The target is a PaaA-like N-terminal domain-containing protein from Rhizobium.

Target sequence: MHYFKPSLKRSHQVFVAGDGSIWIGKDSGKSKKIIQSPPPWVTGLVSKLDGEHTIPRILSELKSERYDLTKCDVQDFVSALAGCGLIEES

Starting nanobody, numbered sequentially: QVQLQESGGGLVQAGGSLRLSCAASGTLSRMNIMGWYRQAPGKERELVASINSRGRTNYADSVKGRFTISRDNAKNTVYLQMNSLKPEDTAVYYCAVLDIDGDGDIRLVWYWGQGTQVTVSS

Predicted complex (target, then binder):
Amino acid sequence: MHYFKPSLKRSHQVFVAGDGSIWIGKDSGKSKKIIQSPPPWVTGLVSKLDGEHTIPRILSELKSERYDLTKCDVQDFVSALAGCGLIEES
Amino acid sequence: QVQLQESGGGLVQAGGSLRLSCAASGTLSRMNIMGWYRQAPGKERELVASINSRGRTNYADSVKGRFTISRDNAKNTVYLQMNSLKPEDTAVYYCAVLDIDGDGDIRLVWYWGQGTQVTVSS
């Protein structure tokens, strides 16, 4: 599945911990998701999942931050987040 | 609970080939992505190649056409065949596995190997 302007679900908040893990959860605290030990490009990607960036734009911005990624790397991770229920359905 | 063991690094002359292997111990979720990163002195660790559990591969532009990633799901092992090596490929190569556990409390966990040195002399 391909997303035009992927966004994390609005019901979820993002917190980047001091050890680099990324916590994604609802305000109610019932569902907690963790991205553990990610490479730095993942943190950059998650920060751009705001519904305002296309995949090519996300890739371009990550490349300007010196991450040598392909479009498919970004698509694959967004698809993984979507499979975990973390991406807005549009 | 998943541990990674790399092998196959070493010293090789430019134009040569090396094959890296990485075996994952423990049980991986059905959805996982195996890959190789590398880090040269003074540079950030960068993604080289990845392969998902269904065999779909991605390659950094700098290695496309020269490197081939493959995996053996029965052995939880990922391979990187590196051909036509250049001095610019000199780096520590890290095996990486993203385990995607979507049941219950969802966890996306990267596991990293200790790294294996690849040195390409001119």

All structures and changes in binding described here are computed, not measured.

The first round changes the binder's serine 50 to glycine and isoleucine 106 to arginine. Ser50, in CDR2, hydrogen-bonds to target Asp73, while Ile106, in CDR3, rests against target Lys33 and Cys84 and pairs backbones with Ile34. Computed binding holds level, so the starting design remains the running best. Gly50 loses the hydrogen bond and Arg106 keeps only the backbone pairing. New framework contacts with target Asp68 may compensate.

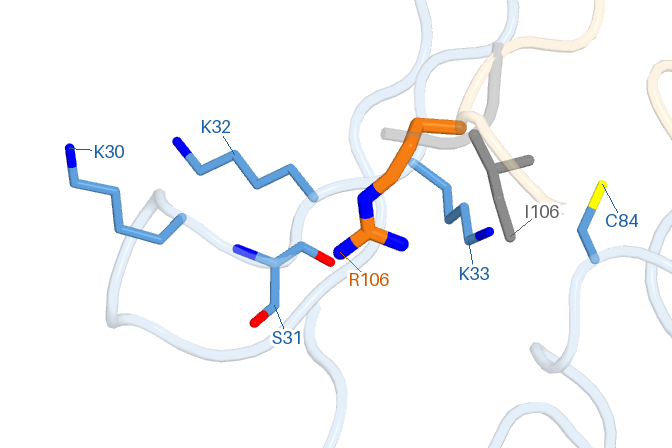
Isoleucine 106 to arginine near target Lys33 and Cys84, with the old side chain gray, the new one orange and target residues blue. Throughout, dashed lines are the polar contacts of just the one model drawn; some don't hold up in repeat predictions, and the text doesn't count them.

Next, leucine 98 changes to phenylalanine in CDR3, where the leucine lies against target Phe77. Computed binding goes up, making this the running best. Phe98 keeps that contact and also reaches target Ala80, so the larger ring probably covers this nonpolar helix face more fully.

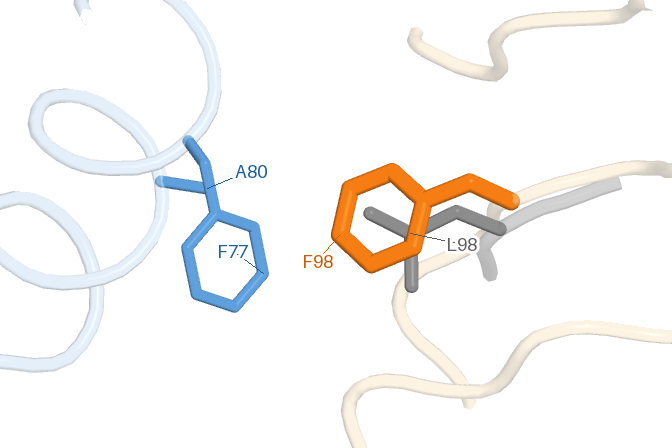
Leucine 98 to phenylalanine, with target Phe77 and Ala80.

Asparagine 58 to methionine replaces a CDR2 amide that now hydrogen-bonds to target Thr70 and Asp73. The design comes out far behind in the prediction and is dropped. Met58 lies against target Cys72 and Asp73 without those bonds, and binder Ser50 also loses its bond to Asp73. Covering a carboxylate without offering it a polar partner is the likely cost.

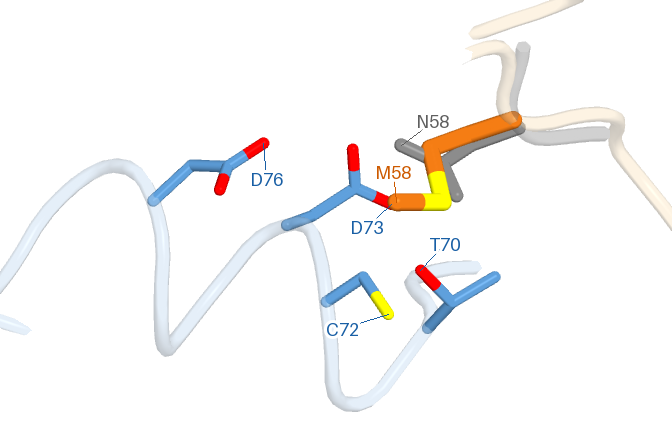
Asparagine 58 to methionine, with target Thr70, Cys72, Asp73 and Asp76.

Two CDR2 changes follow, serine 50 to arginine and tyrosine 59 to threonine. Ser50 bonds to target Asp73, and Tyr59 grazes target Thr70. The pair is predicted to destabilize the complex greatly and is discarded. Arg50 forms salt bridges with target Asp73 and Asp76, but Thr59 has no stable contact and binder Asn58 loses its bond to Thr70. The long arginine may disturb its neighbors, though the threonine could share the blame.

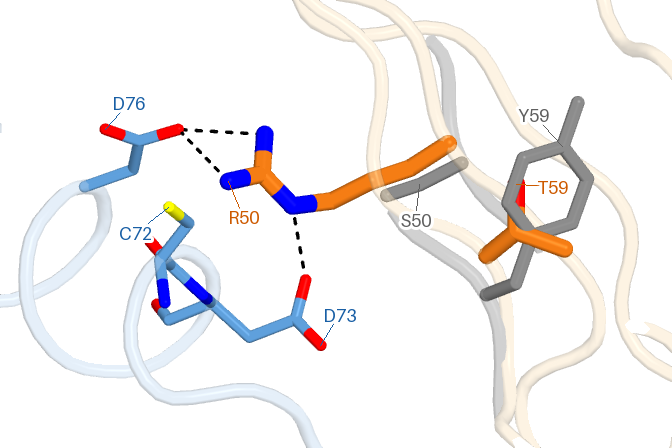
Serine 50 to arginine and tyrosine 59 to threonine, with target Cys72, Asp73 and Asp76.

In CDR3, isoleucine 106 changes to glutamine and leucine 108 to threonine. Ile106 touches target Lys33 and bonds to the Ile34 backbone. Leu108 pairs backbones with target Ile34 and Gln36, and its side chain sits among Ile35, Phe77, Ala80 and Cys84. Computed binding goes down sharply, and neither change is kept. The binder cannot be placed reliably, so its new contacts are unknown. A small polar threonine plausibly suits that nonpolar cluster poorly.

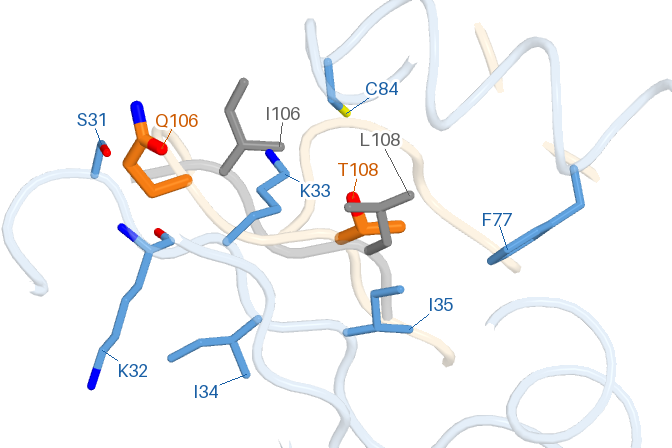
Isoleucine 106 to glutamine and leucine 108 to threonine, with target Lys33, Ile34, Ile35, Phe77 and Cys84.

The next round changes tyrosine 59 to glutamate and glycine 104 to glutamate. Tyr59 only brushes target Thr70, and Gly104, in CDR3, has no lasting partner. This design is superior by the score and becomes the running best. Glu59 still brushes Thr70, Glu104 gains a hydrogen bond to target Ser31 involving backbone, and framework Ser62 bonds to target Asp68. These bonds may help, but neither change can be credited alone.

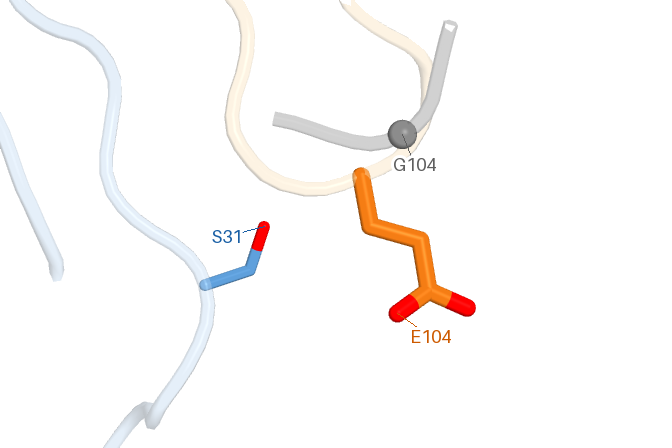
Glycine 104 to glutamate, with target Ser31.

Serine 53 to isoleucine, at a CDR2 position with no persistent contact, is combined with glutamate 104 to glycine, at the residue bonded to target Ser31. The prediction hardly moves, and the running best stands. Ile53 finds no partner and Gly104 merely skims Ser31, suggesting that this bond is dispensable.

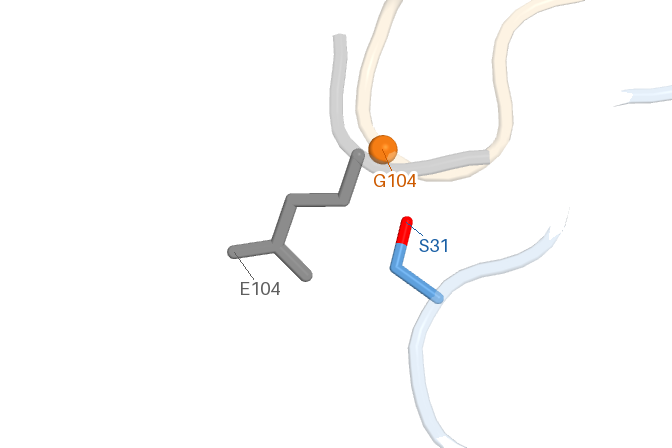
Glutamate 104 to glycine, with target Ser31.

Arginine 56 then changes to lysine, and isoleucine 100 to phenylalanine. Arg56, in CDR2, forms a salt bridge with target Asp76, while Ile100, in CDR3, leans on target Cys84. The variant ranks worse in predicted binding and is set aside. Lys56 keeps the charge but loses the bridge, and Phe100 shifts to target Ala80. Binder Ile106 also loses its backbone bond, and Leu108 its contact with target Phe77. Either the missing bridge or the disturbed loop could be responsible.

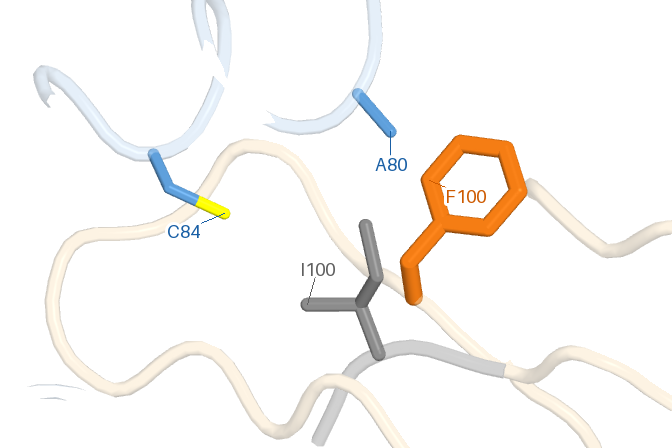
Isoleucine 100 to phenylalanine, with target Ala80 and Cys84.

Isoleucine 100 to tryptophan comes with valine 109 to isoleucine. These CDR3 residues touch target Cys84 and Gln36, respectively. Computed binding is about the same, leaving the running best in place. Trp100 spans target Ala80 and Cys84, and Ile109 stays on Gln36. Binder Ile106 and Leu108 lose the same contacts as in the previous round, which hints that the salt bridge was the costlier loss there.

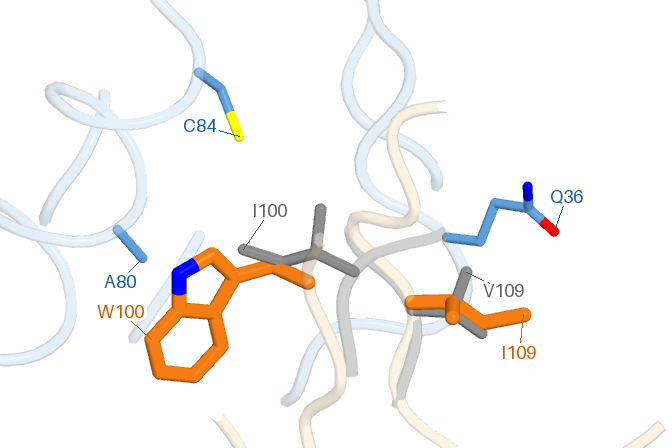
Isoleucine 100 to tryptophan and valine 109 to isoleucine, with target Gln36, Ala80 and Cys84.

Another round changes leucine 108 to isoleucine and valine 109 to threonine. Leu108 nestles against target Ile35, Phe77 and Cys84, and Val109 against target Gln36. The result is far inferior by the score and is not kept. The backbone bonds survive and Thr109 still meets Gln36, but Ile108 no longer reaches Phe77. Branching closer to the backbone may spoil the fit at 108, although the added polarity at 109 could also matter.

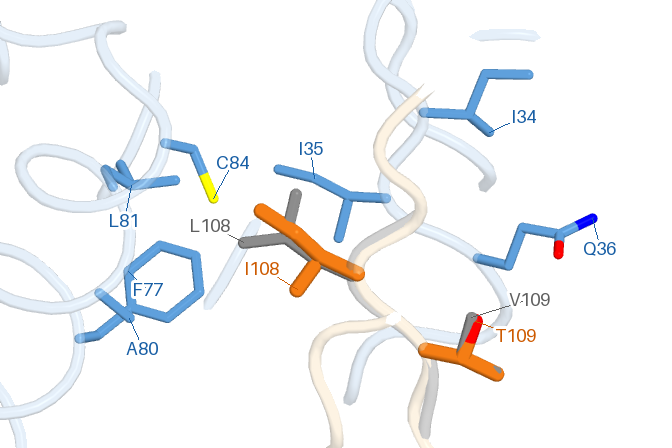
Leucine 108 to isoleucine and valine 109 to threonine, with target Ile35, Gln36, Phe77 and Cys84.

Leucine 108 to aspartate alters that same residue alone, with its nonpolar contacts and its backbone bonds to target Ile34 and Gln36. Computed binding goes down steeply, and the leucine stays. Asp108 retains only faint contact with Ile34 and Gln36, and binder Ile106 loses its backbone bond too. A charge is probably too costly to bury here, and the strand pairing loosens with it.

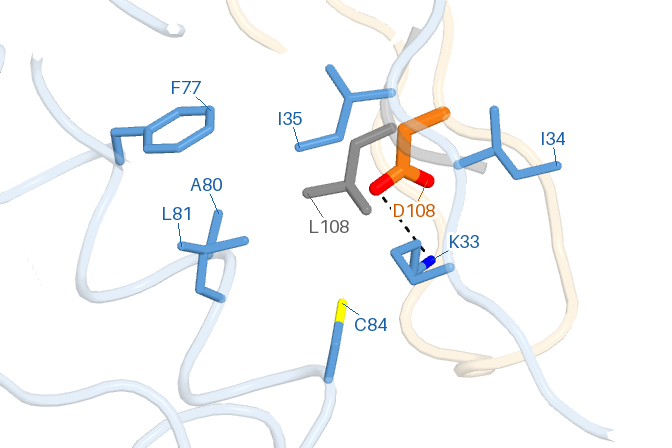
Leucine 108 to aspartate, with target Ile34, Ile35, Phe77 and Cys84.

Isoleucine 106 to leucine is paired with valine 109 to serine. Ile106 contacts target Lys33, Cys84 and the Ile34 backbone, while Val109 lies on target Gln36. In the prediction this design falls far behind, and it is dropped. Leu106 keeps only Lys33, Ser109 scarcely reaches Gln36, and binder Leu108 loses target Phe77. Isoleucine and valine both favor extended strands, so replacing them together may weaken this segment's shape.

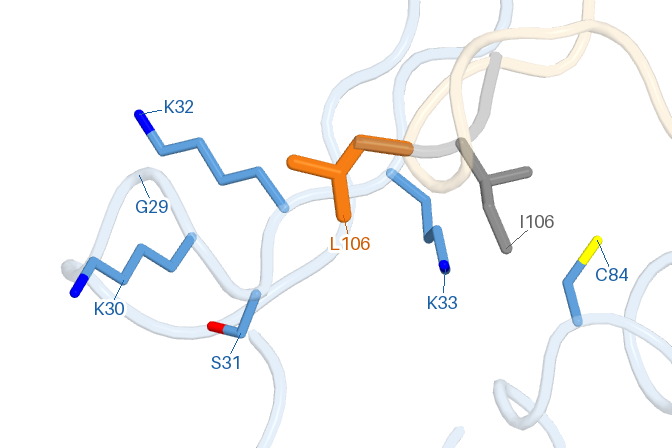
Isoleucine 106 to leucine, with target Lys33 and Cys84.

Glycine 102 now changes to arginine, and valine 109 to isoleucine. Gly102, in CDR3, has no regular contact, and Val109 touches target Gln36. Together they are predicted to stabilize the complex, giving a new running best. Arg102 lightly contacts target Gly83 and Cys84, and Ile109 remains on Gln36. Slightly fuller coverage or a stiffer loop might help, but the contacts offer no clear explanation.

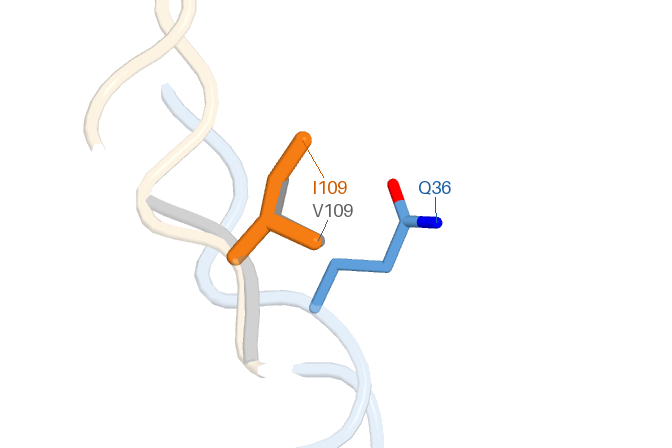
Valine 109 to isoleucine, with target Gln36.

Arginine 107 to glutamine concerns a CDR3 residue in only glancing contact with target Ile34 and Gln36. Computed binding goes down, so the arginine is retained. Gln107 gains a hydrogen bond to Gln36, while binder Leu108 loses contact with target Ala80. An exposed hydrogen bond competes with water and may not repay the lost packing.

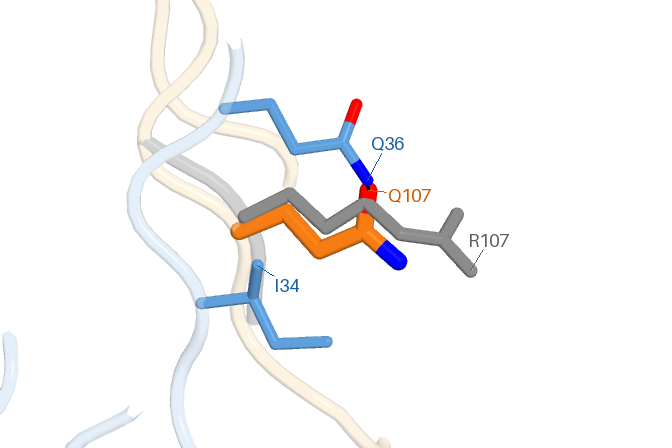
Arginine 107 to glutamine, with target Ile34 and Gln36.

Isoleucine 100 to valine shortens the side chain resting on target Cys84. The design ties by the score, and the running best is unchanged. Val100 only just reaches Cys84, so this contact probably contributes little.

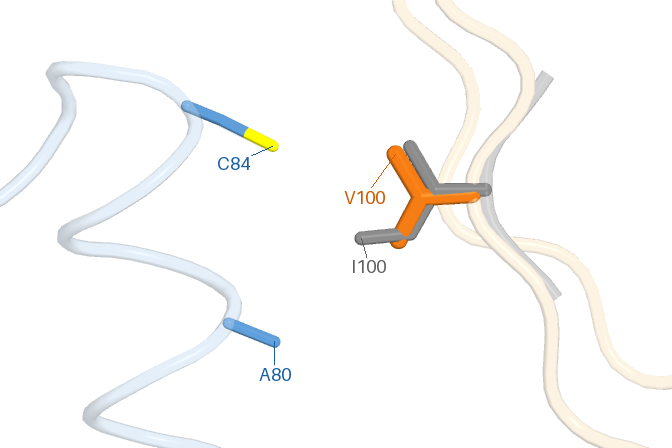
Isoleucine 100 to valine, with target Ala80 and Cys84.

The following round changes isoleucine 100 to glutamine and tryptophan 110 to isoleucine. Ile100 touches target Cys84. Trp110, in CDR3, pairs backbones with target Gln36 and lies against Ser37, Pro38, Pro39, Val42 and Phe77. The variant ranks far worse in predicted binding and is discarded. No dependable bound arrangement emerges. Since position 100 tolerates both valine and tryptophan, losing the broad ring at 110 is the likelier cause, though glutamine is not tested alone.

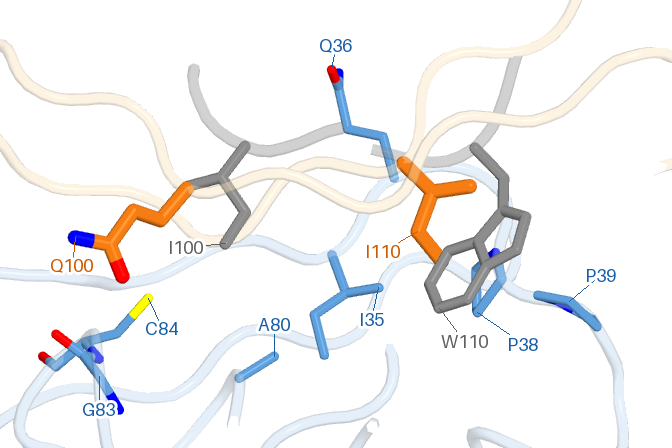
Isoleucine 100 to glutamine and tryptophan 110 to isoleucine, with target Gln36, Pro38, Pro39 and Cys84.

Methionine 31 to asparagine accompanies glutamate 59 to tyrosine. Met31, in CDR1, makes no consistent contact, and Glu59 grazes target Thr70. Computed binding stays level, and neither change is adopted. Asn31 likewise has no partner and Tyr59 grazes Thr70 too, suggesting that both positions are peripheral.

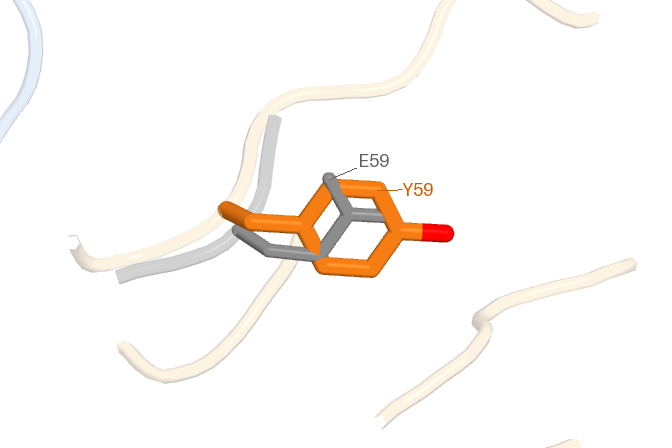
Glutamate 59 to tyrosine, with no target residue close enough to be drawn.

The best design overall carries Glu59, Phe98, Arg102, Glu104 and Ile109. It comes out far ahead of the start in the prediction, with a confidently modelled interface.

Final sequence: QVQLQESGGGLVQAGGSLRLSCAASGTLSRMNIMGWYRQAPGKERELVASINSRGRTNEADSVKGRFTISRDNAKNTVYLQMNSLKPEDTAVYYCAVFDIDRDEDIRLIWYWGQGTQVTVSS

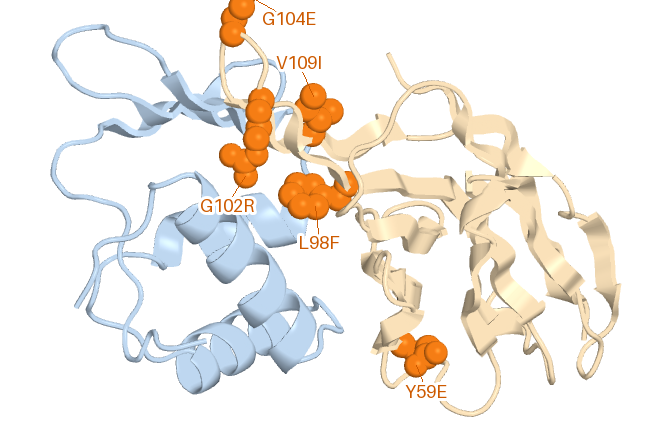
The final complex, with the target pale blue, the binder pale orange and side chains that differ from the start as orange spheres.

For this target, the predictions favor a CDR3 that pairs its backbone with the target strand at Ile34 and Gln36 and covers the adjoining nonpolar surface. That means leucine at binder position 108 against target Ile35, Phe77, Ala80 and Cys84, tryptophan at 110 beside target Pro38 and Pro39, and phenylalanine at 98 over target Phe77 and Ala80. Arginine is preferred to glutamine at 107, and valine or isoleucine suits 109. Binder Tyr37 and Trp112 also lie against target Pro39, though neither is varied.

At the target's acidic patch, the predictions favor polar partners: binder Asn58 for Asp73 and, less certainly, Arg56 for Asp76. Binder positions 31, 53, 59, 100 and 104 appear more forgiving. The clearest things to avoid are aspartate at 108 and methionine at 58. Paired changes also warn against arginine at 50, small polar residues at 108 or 109, and loss of the ring at 110. A new salt bridge or hydrogen bond is no guarantee of better predicted binding when neighboring contacts are lost.